The target is a putative oligomerization/nucleic acid binding protein from Amnibacterium.

Target sequence: MVSVQRHLAVLRSALQPGETERLWIRAERSERSHAGALLLTDRRLLFSGLGFVSQSQEAWPLTIVSGVRVTPAGLELQVLGAPEAFIGKPKDLERFAALLPTTAATDASVADELERLVRLRDSGALSPAEFEGAKRRLLE

Starting minibinder sequence: MSLSEEVRRLVREGEDLIAEIEREGSLSPEVEAEVTAVLYAAIESYLDNRDNPEAKRALRRIYRELRRLLRKYRAERAAAA

Backbone model:
Amino acid sequence: MVSVQRHLAVLRSALQPGETERLWIRAERSERSHAGALLLTDRRLLFSGLGFVSQSQEAWPLTIVSGVRVTPAGLELQVLGAPEAFIGKPKDLERFAALLPTTAATDASVADELERLVRLRDSGALSPAEFEGAKRRLLE
Amino acid sequence: MSLSEEVRRLVREGEDLIAEIEREGSLSPEVEAEVTAVLYAAIESYLDNRDNPEAKRALRRIYRELRRLLRKYRAERAAAA
Repeated sequence: MVSVQRHLAVLRSALQPGETERLWIRAERSERSHAGALLLTDRRLLFSGLGFVSQSQEAWPLTIVSGVRVTPAGLELQVLGAPEAFIGKPKDLERFAALLPTTAATDASVADELERLVRLRDSGALSPAEFEGAKRRLLE
Repeated sequence: MSLSEEVRRLVREGEDLIAEIEREGSLSPEVEAEVTAVLYAAIESYLDNRDNPEAKRALRRIYRELRRLLRKYRAERAAAA
């Protein structure tokens, strides 16, 4: 059995140059798995844990993480539209979710914000360069 | 915009793995390792192709399907234990 601290050490050893740890928590992928470590950095969401028959390791750039929610069942999020879930102590999950990217983006919310950006560009409130940068951040 | 040869190859590999897993109704350790490699490559390729909507859609599709299959068969293994 691999301890949570060993999982955390694995994640810390995998940090990229200049990448900084913001927060980590004890978390599991399922009720039947062993506890793992979920680590948030300034750039990525990382996980290391032991599944029943295989290791479970993830490294997700924050720009592809969306839909973050904490429910009674746990922490839920999406990576490139694929659902992911983690189980942990409620207070830990709440602290973690508070530091993840805002989860307000939905298809409707993205469309509304894009329309707002277009109106700002057309009115002259945003330069073309500012518009393209804001659009890129919204659609990442 | 057209897909680069590298993106096309990765998408085909993902599709072939999806078909193989669905045909076999199981997920061997060898195939699971191949899926994992494709998932990592798909993320990297997605980020490298941010300005190509066709590439992004194709890569997201295989990523989601492979993730779904991994989740399904890992859960079945856990339940069988």

All structures and binding outcomes described here are computed predictions, not laboratory measurements.

Trial 1 is R67Y, and with it the binder is predicted to grip the target far worse. R67, on the binder's third helix, forms salt bridges with target E58 and E84 and rests against A82, despite the like charge of target R29 nearby. The tyrosine variant has no reliable pose, plausibly because a neutral ring cannot pair with those acids as arginine does.

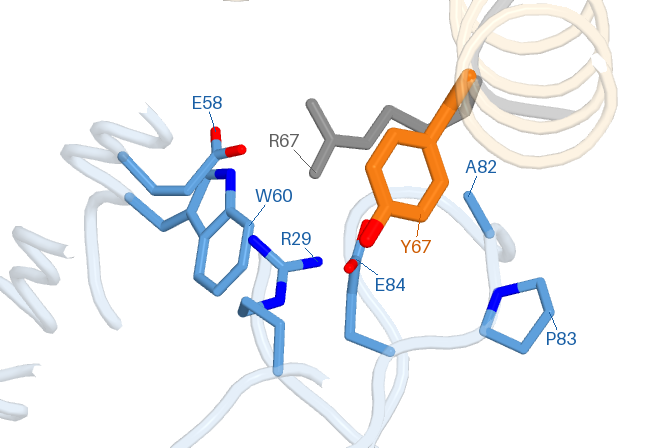
R67Y overlaid on the earlier pose near target R29, E58 and E84, with the old side chain gray, the new one orange and target residues blue. Each close-up shows one of several predicted models, with close polar atoms joined by dashes; some don't hold up in repeat predictions, and the text doesn't count them.

Trial 2 puts A79R into the binder, and predicted affinity holds. A79, near the end of the third helix, only grazes target R32, and the longer arginine finds no lasting partner. The starting design remains the best design so far.

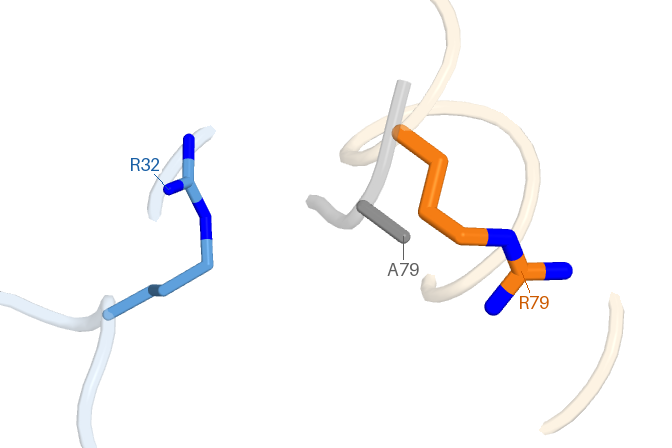
A79R beside target R32.

Trial 3, R50L, likely leaves complex formation unaffected. Position 50 lies in a binder loop, where neither arginine nor leucine keeps hold of the target, so trading charge for a hydrophobic group seems to matter little.

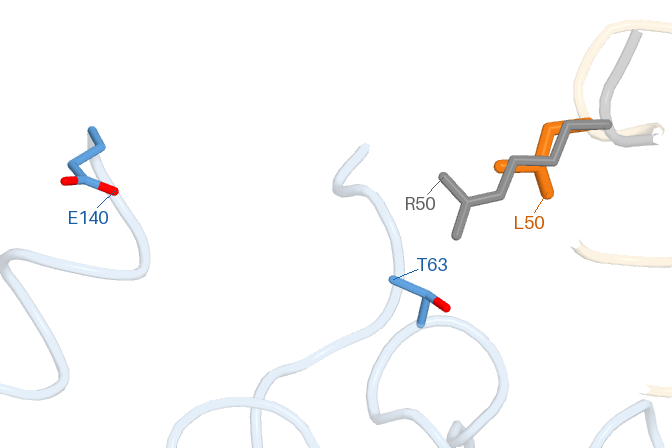
R50L with target T63 and E140.

Trial 4 combines Y40F, Y63G and A79Q, and with these the binder is predicted to grip far worse. No dependable pose emerges. Y63, on the third helix, hydrogen-bonds to target W60 and lies against V79, L80 and A82, whereas binder Y40 and A79 make little or no contact. Glycine removes the ring and tends to destabilize helices, making Y63G the main suspect, though this trial cannot separate the replacements.

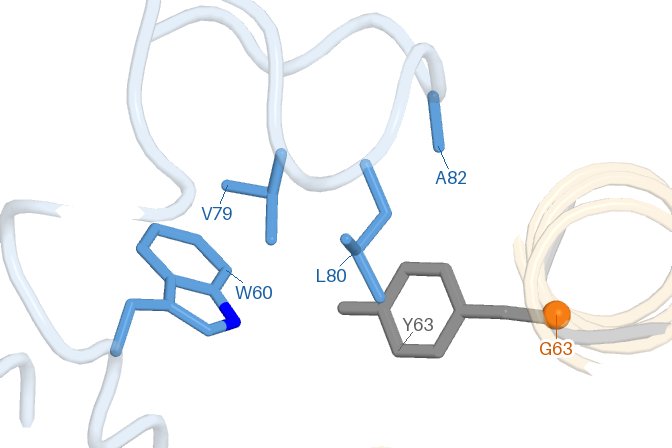
Y63G overlaid on the earlier pose, with target W60, V79, L80 and A82.

Trial 5 puts E32L into the second helix, and computed affinity stays level. The glutamate merely brushes target S54 and the leucine has no persistent contact, so there appears to be little to lose here.

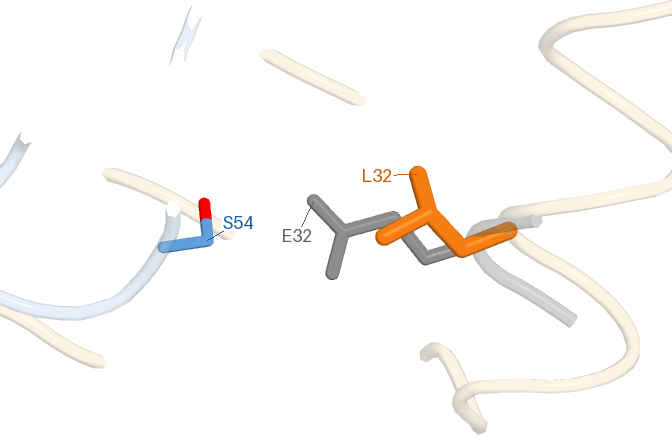
E32L near target S54.

Trial 6, E6Q, likely makes no difference to complex formation. This first-helix position does not engage the target either as an acid or as a neutral amide.

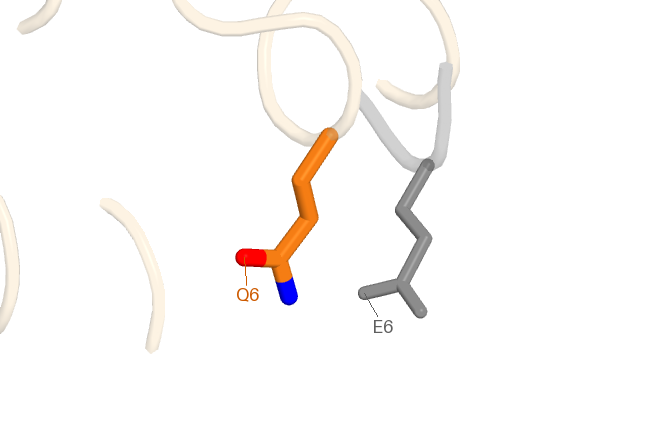
E6Q, with no target residue close enough to draw.

Trial 7 is Y63R, and with it the modelled grip is far worse. The variant has no trustworthy pose. Arginine is long and can donate hydrogen bonds, but it brings a charge to the nonpolar patch of target V79, L80 and A82. Together with the glycine variant, this suggests that the patch needs something like tyrosine's broad, uncharged ring.

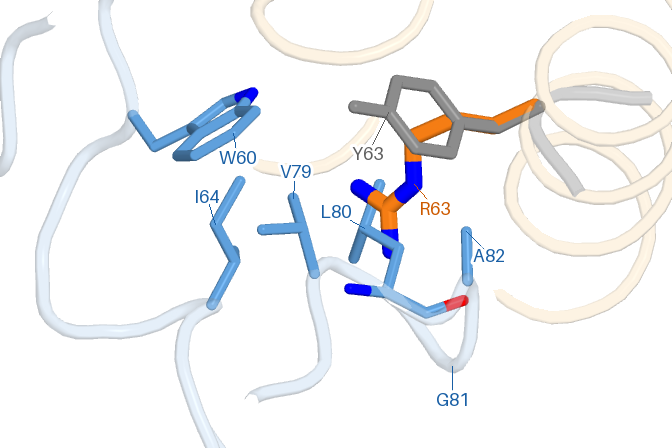
Y63R overlaid on the earlier pose, with target W60, V79, L80 and A82.

Trial 8 puts A79F into the binder, and predicted affinity is essentially unchanged. Alanine's faint contact with target R32 disappears, and phenylalanine, like arginine before it, finds nothing to settle against. Extra bulk here apparently adds no interface.

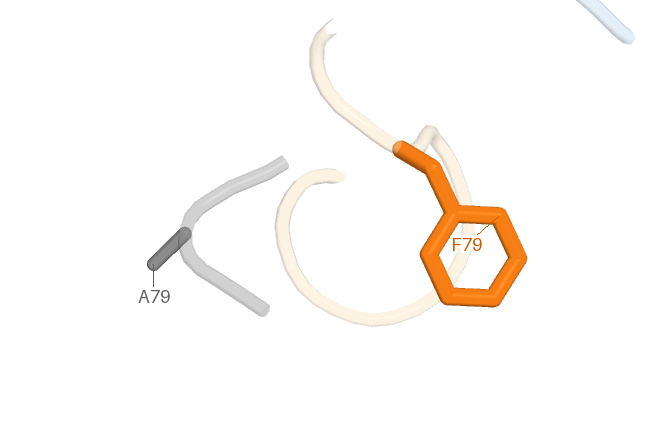
A79F, with the old binder overlaid on the new pose and no target residue close enough to draw.

Trial 9, E15D, likely has no bearing on complex formation. It shortens an acidic side chain on the first helix, and neither version holds a contact with the target.

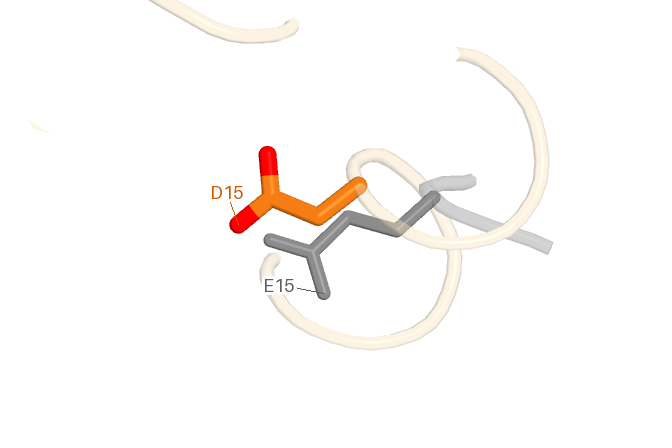
E15D, with no target residue within drawing range.

Trial 10 combines Y40Q, R67Y and A78I, and with these the binder is expected to grip far worse. The model cannot place the variant with confidence. R67Y, which removes the salt bridges to target E58 and E84, was enough to do this alone. The result therefore says little about Y40Q or about enlarging A78, which lightly touches target R32 and F52.

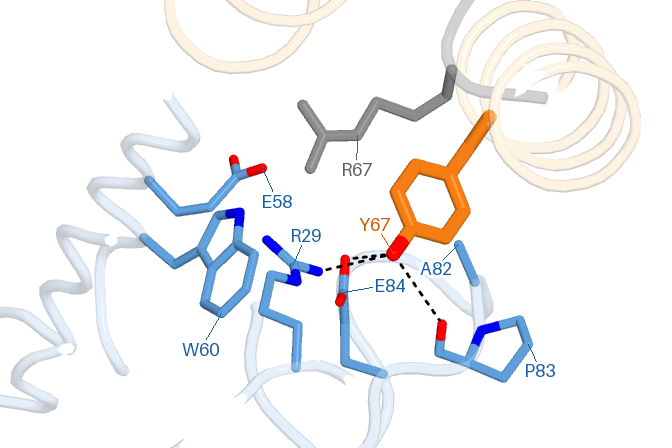
R67Y among target R29, E58, A82 and E84.

Trial 11 puts R64Q into the starting design, and predicted affinity rises. R64, on the third helix, lies against target G81 and A82. Glutamine keeps that packing and adds a hydrogen bond to the backbone of target L80, although binder Y63 loses its bond to W60. The shorter, neutral amide seems better matched to the exposed backbone of this target loop. This variant becomes the best design so far.

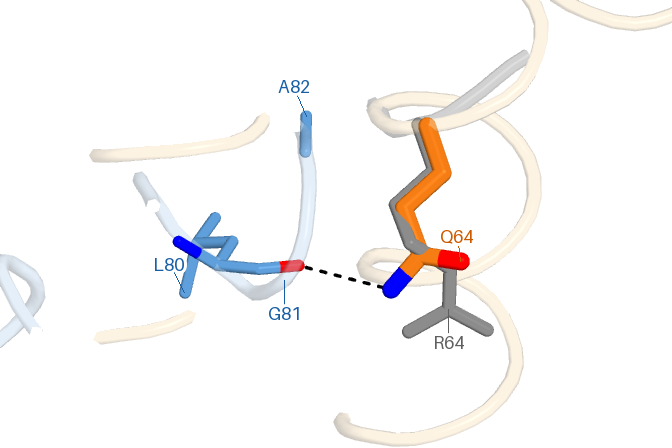
R64Q beside target L80, G81 and A82.

Trial 12 adds A78R, which likely favors complex formation. A78, late in the third helix, rests on target F52. Arginine reaches a different stretch, forming a salt bridge with target E28, hydrogen-bonding to the backbone of S30 and R32, and lying along R32 and S33. The binder shifts: its R67 trades target E58 for E31, its R71 settles on E31, and its R74 approaches the like-charged target R29. The new polar contacts plausibly outweigh that repulsion, and A78R is carried forward with R64Q.

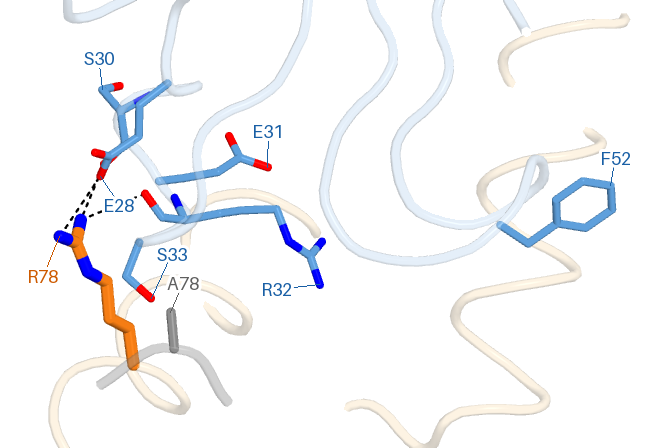
A78R with target E28, S30, R32, S33 and F52.

Trial 13 combines M1L, L47I and R57Y, and with these the predicted grip is about the same. Binder positions 1 and 57 stay clear of the target. L47, on the second helix, now only skims target P61, T63 and I64, while isoleucine sits against P61 in a shifted pose. One hydrophobic side chain seems to serve about as well as the other, and these replacements are not kept.

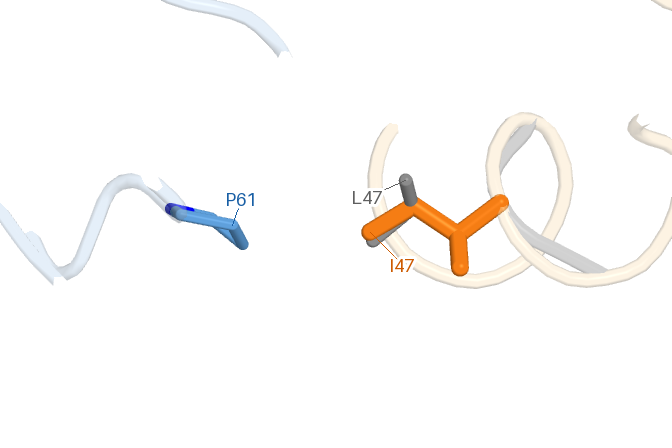
L47I near target P61, with the old binder overlaid on the new pose.

Trial 14 puts Y40R, R60E and R78E into the binder, and predicted affinity rises. Y40, on the second helix, had come to hydrogen-bond to the backbone of target Q57, a contact that arginine gives up. Binder position 60 lies against target L80 with either charge.

The largest change in contacts is at position 78. Glutamate leaves the stretch that arginine held and nestles against target G51, F52 and V53, hydrogen-bonding to the backbone of F52, V53 and S54 and to the S54 side chain. A carboxylate is well suited to accepting bonds from a loop's backbone NH groups.

The pose shifts too. Binder Y63 regains its bond to target W60, R67 returns from E31 to E58, R71 pairs with E31 while losing its packing on P83, and R74 moves away from R29. E78 is an appealing explanation, but no variant isolates it. All three replacements join R64Q in the best design so far.

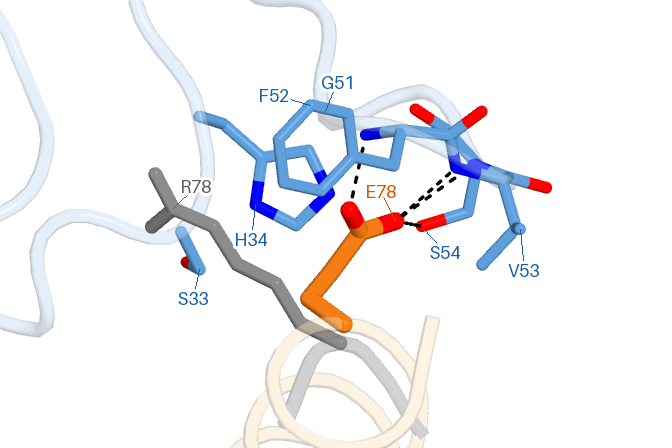
R78E with target G51, F52, V53 and S54, the old binder overlaid on the new pose.

Trial 15 combines I43K, Y46F and R67Q, which likely disfavor complex formation strongly. No credible pose is found. On the second helix, I43 covers target P61 and I64, and Y46 covers I64 and L80. Lysine brings charge to that hydrophobic surface, phenylalanine drops a hydroxyl, and glutamine at 67 cannot form salt bridges with target E58 and E84. Their separate costs are unknown.

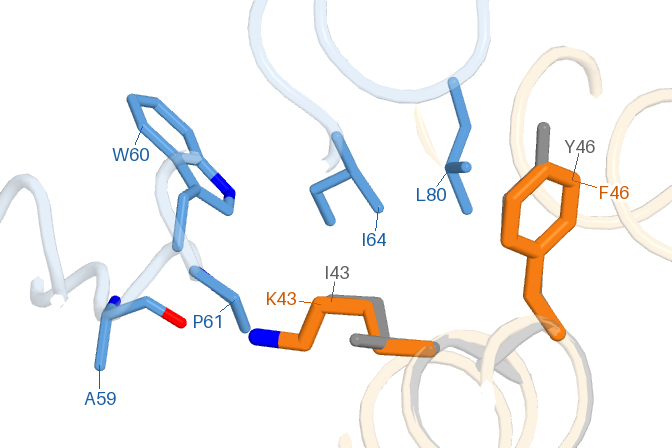
I43K and Y46F overlaid on the earlier pose, with target P61, I64 and L80.

Trial 16 applies R67Y to the best design so far, and with it the binder is predicted to grip far worse. This time there is a pose to inspect: tyrosine hydrogen-bonds to target R29 and E84 and lies on A82 and E84, but the salt bridges are gone. Binder Y63 loses its bond to W60, R77 leaves V53, E78 leaves G51, and R74 presses against the like-charged target R32. Neutral hydrogen bonds appear to be a poor substitute for charge at 67.

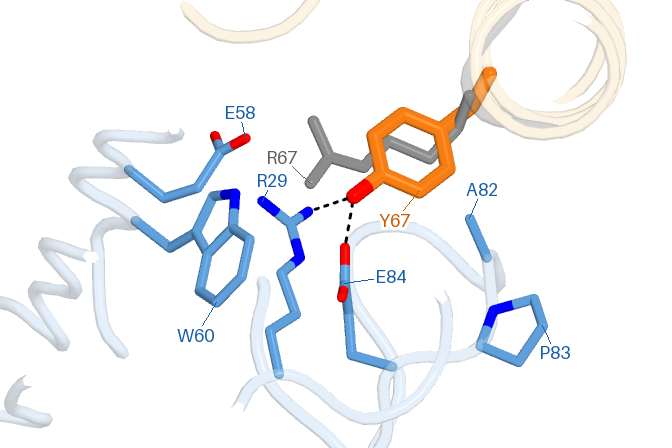
R67Y with target R29, E58, A82 and E84.

Trial 17 puts R67K into the binder, and predicted affinity holds. Lysine preserves the salt bridges to target E58 and E84 and the packing on A82, while binder R74 and A75 pick up contacts with target H34 and E31. Set against the tyrosine and glutamine variants, this suggests that positive charge matters more than arginine's particular shape. R67 stays.

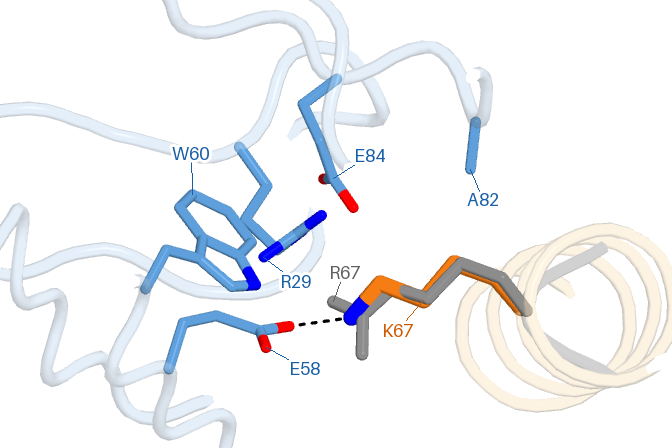
R67K with target R29, E58, A82 and E84.

Trial 18, R77T, likely leaves complex formation much as it is. R77, on the third helix, leans on target V53, a contact threonine does not keep. In the shifted pose, binder E32 pairs with target R32, R40 bonds to the Q57 backbone, and R67 swaps E58 for E31, while Y63 loses its bond to W60 and R71 its salt bridge to E31. Gains and losses may cancel, and R77 stays.

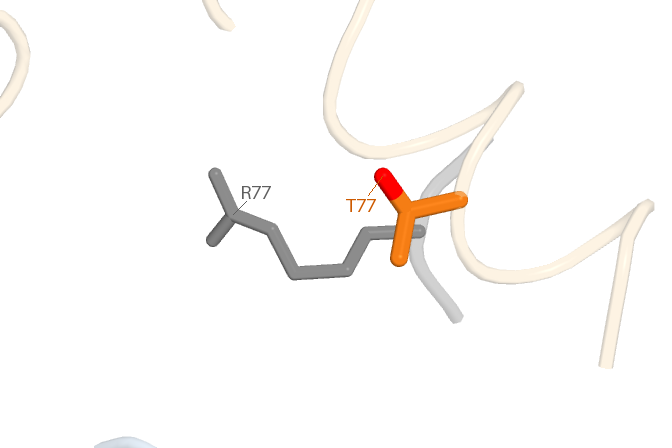
R77T, with the old binder overlaid on the new pose and no target residue close enough to draw.

The best design overall comes from trial 14 and differs from the start by Y40R, R60E, R64Q and A78E. It is predicted to bind far better than the starting design, with a confidently modelled interface.

Final sequence: MSLSEEVRRLVREGEDLIAEIEREGSLSPEVEAEVTAVLRAAIESYLDNRDNPEAKRALERIYQELRRLLRKYRAEREAAA

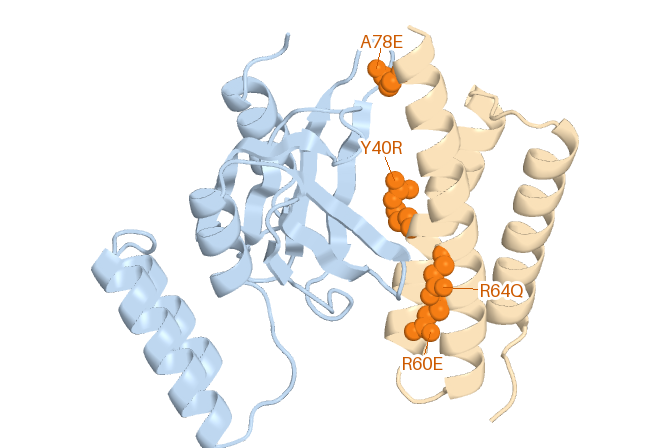
The final complex, with the target pale blue, the binder pale orange and side chains that differ from the start as orange spheres.

Against this target, the predictions most clearly favor tyrosine at binder position 63, covering target V79, L80 and A82, and arginine or lysine at 67, facing E58 and E84. Binder I43, Y46 and L47 supply hydrophobic cover for target P61, I64 and L80, although none was tested alone.

Around that core, the predictions favor glutamine at 64, bonding to the backbone of target L80, and a side chain at 78 that can hydrogen-bond to nearby target backbone. Arginine does so at S30 and R32, while glutamate, in the best combination, does so from F52 to S54. Binder R71 adds a salt bridge to target E31 and a bond to the P83 backbone.

The predictions argue against losing the positive charge at 67 or the ring at 63 and, less certainly, against lysine at 43. The single replacements tried at binder positions 6, 15, 32, 50, 77 and 79 offer no clear predicted gain.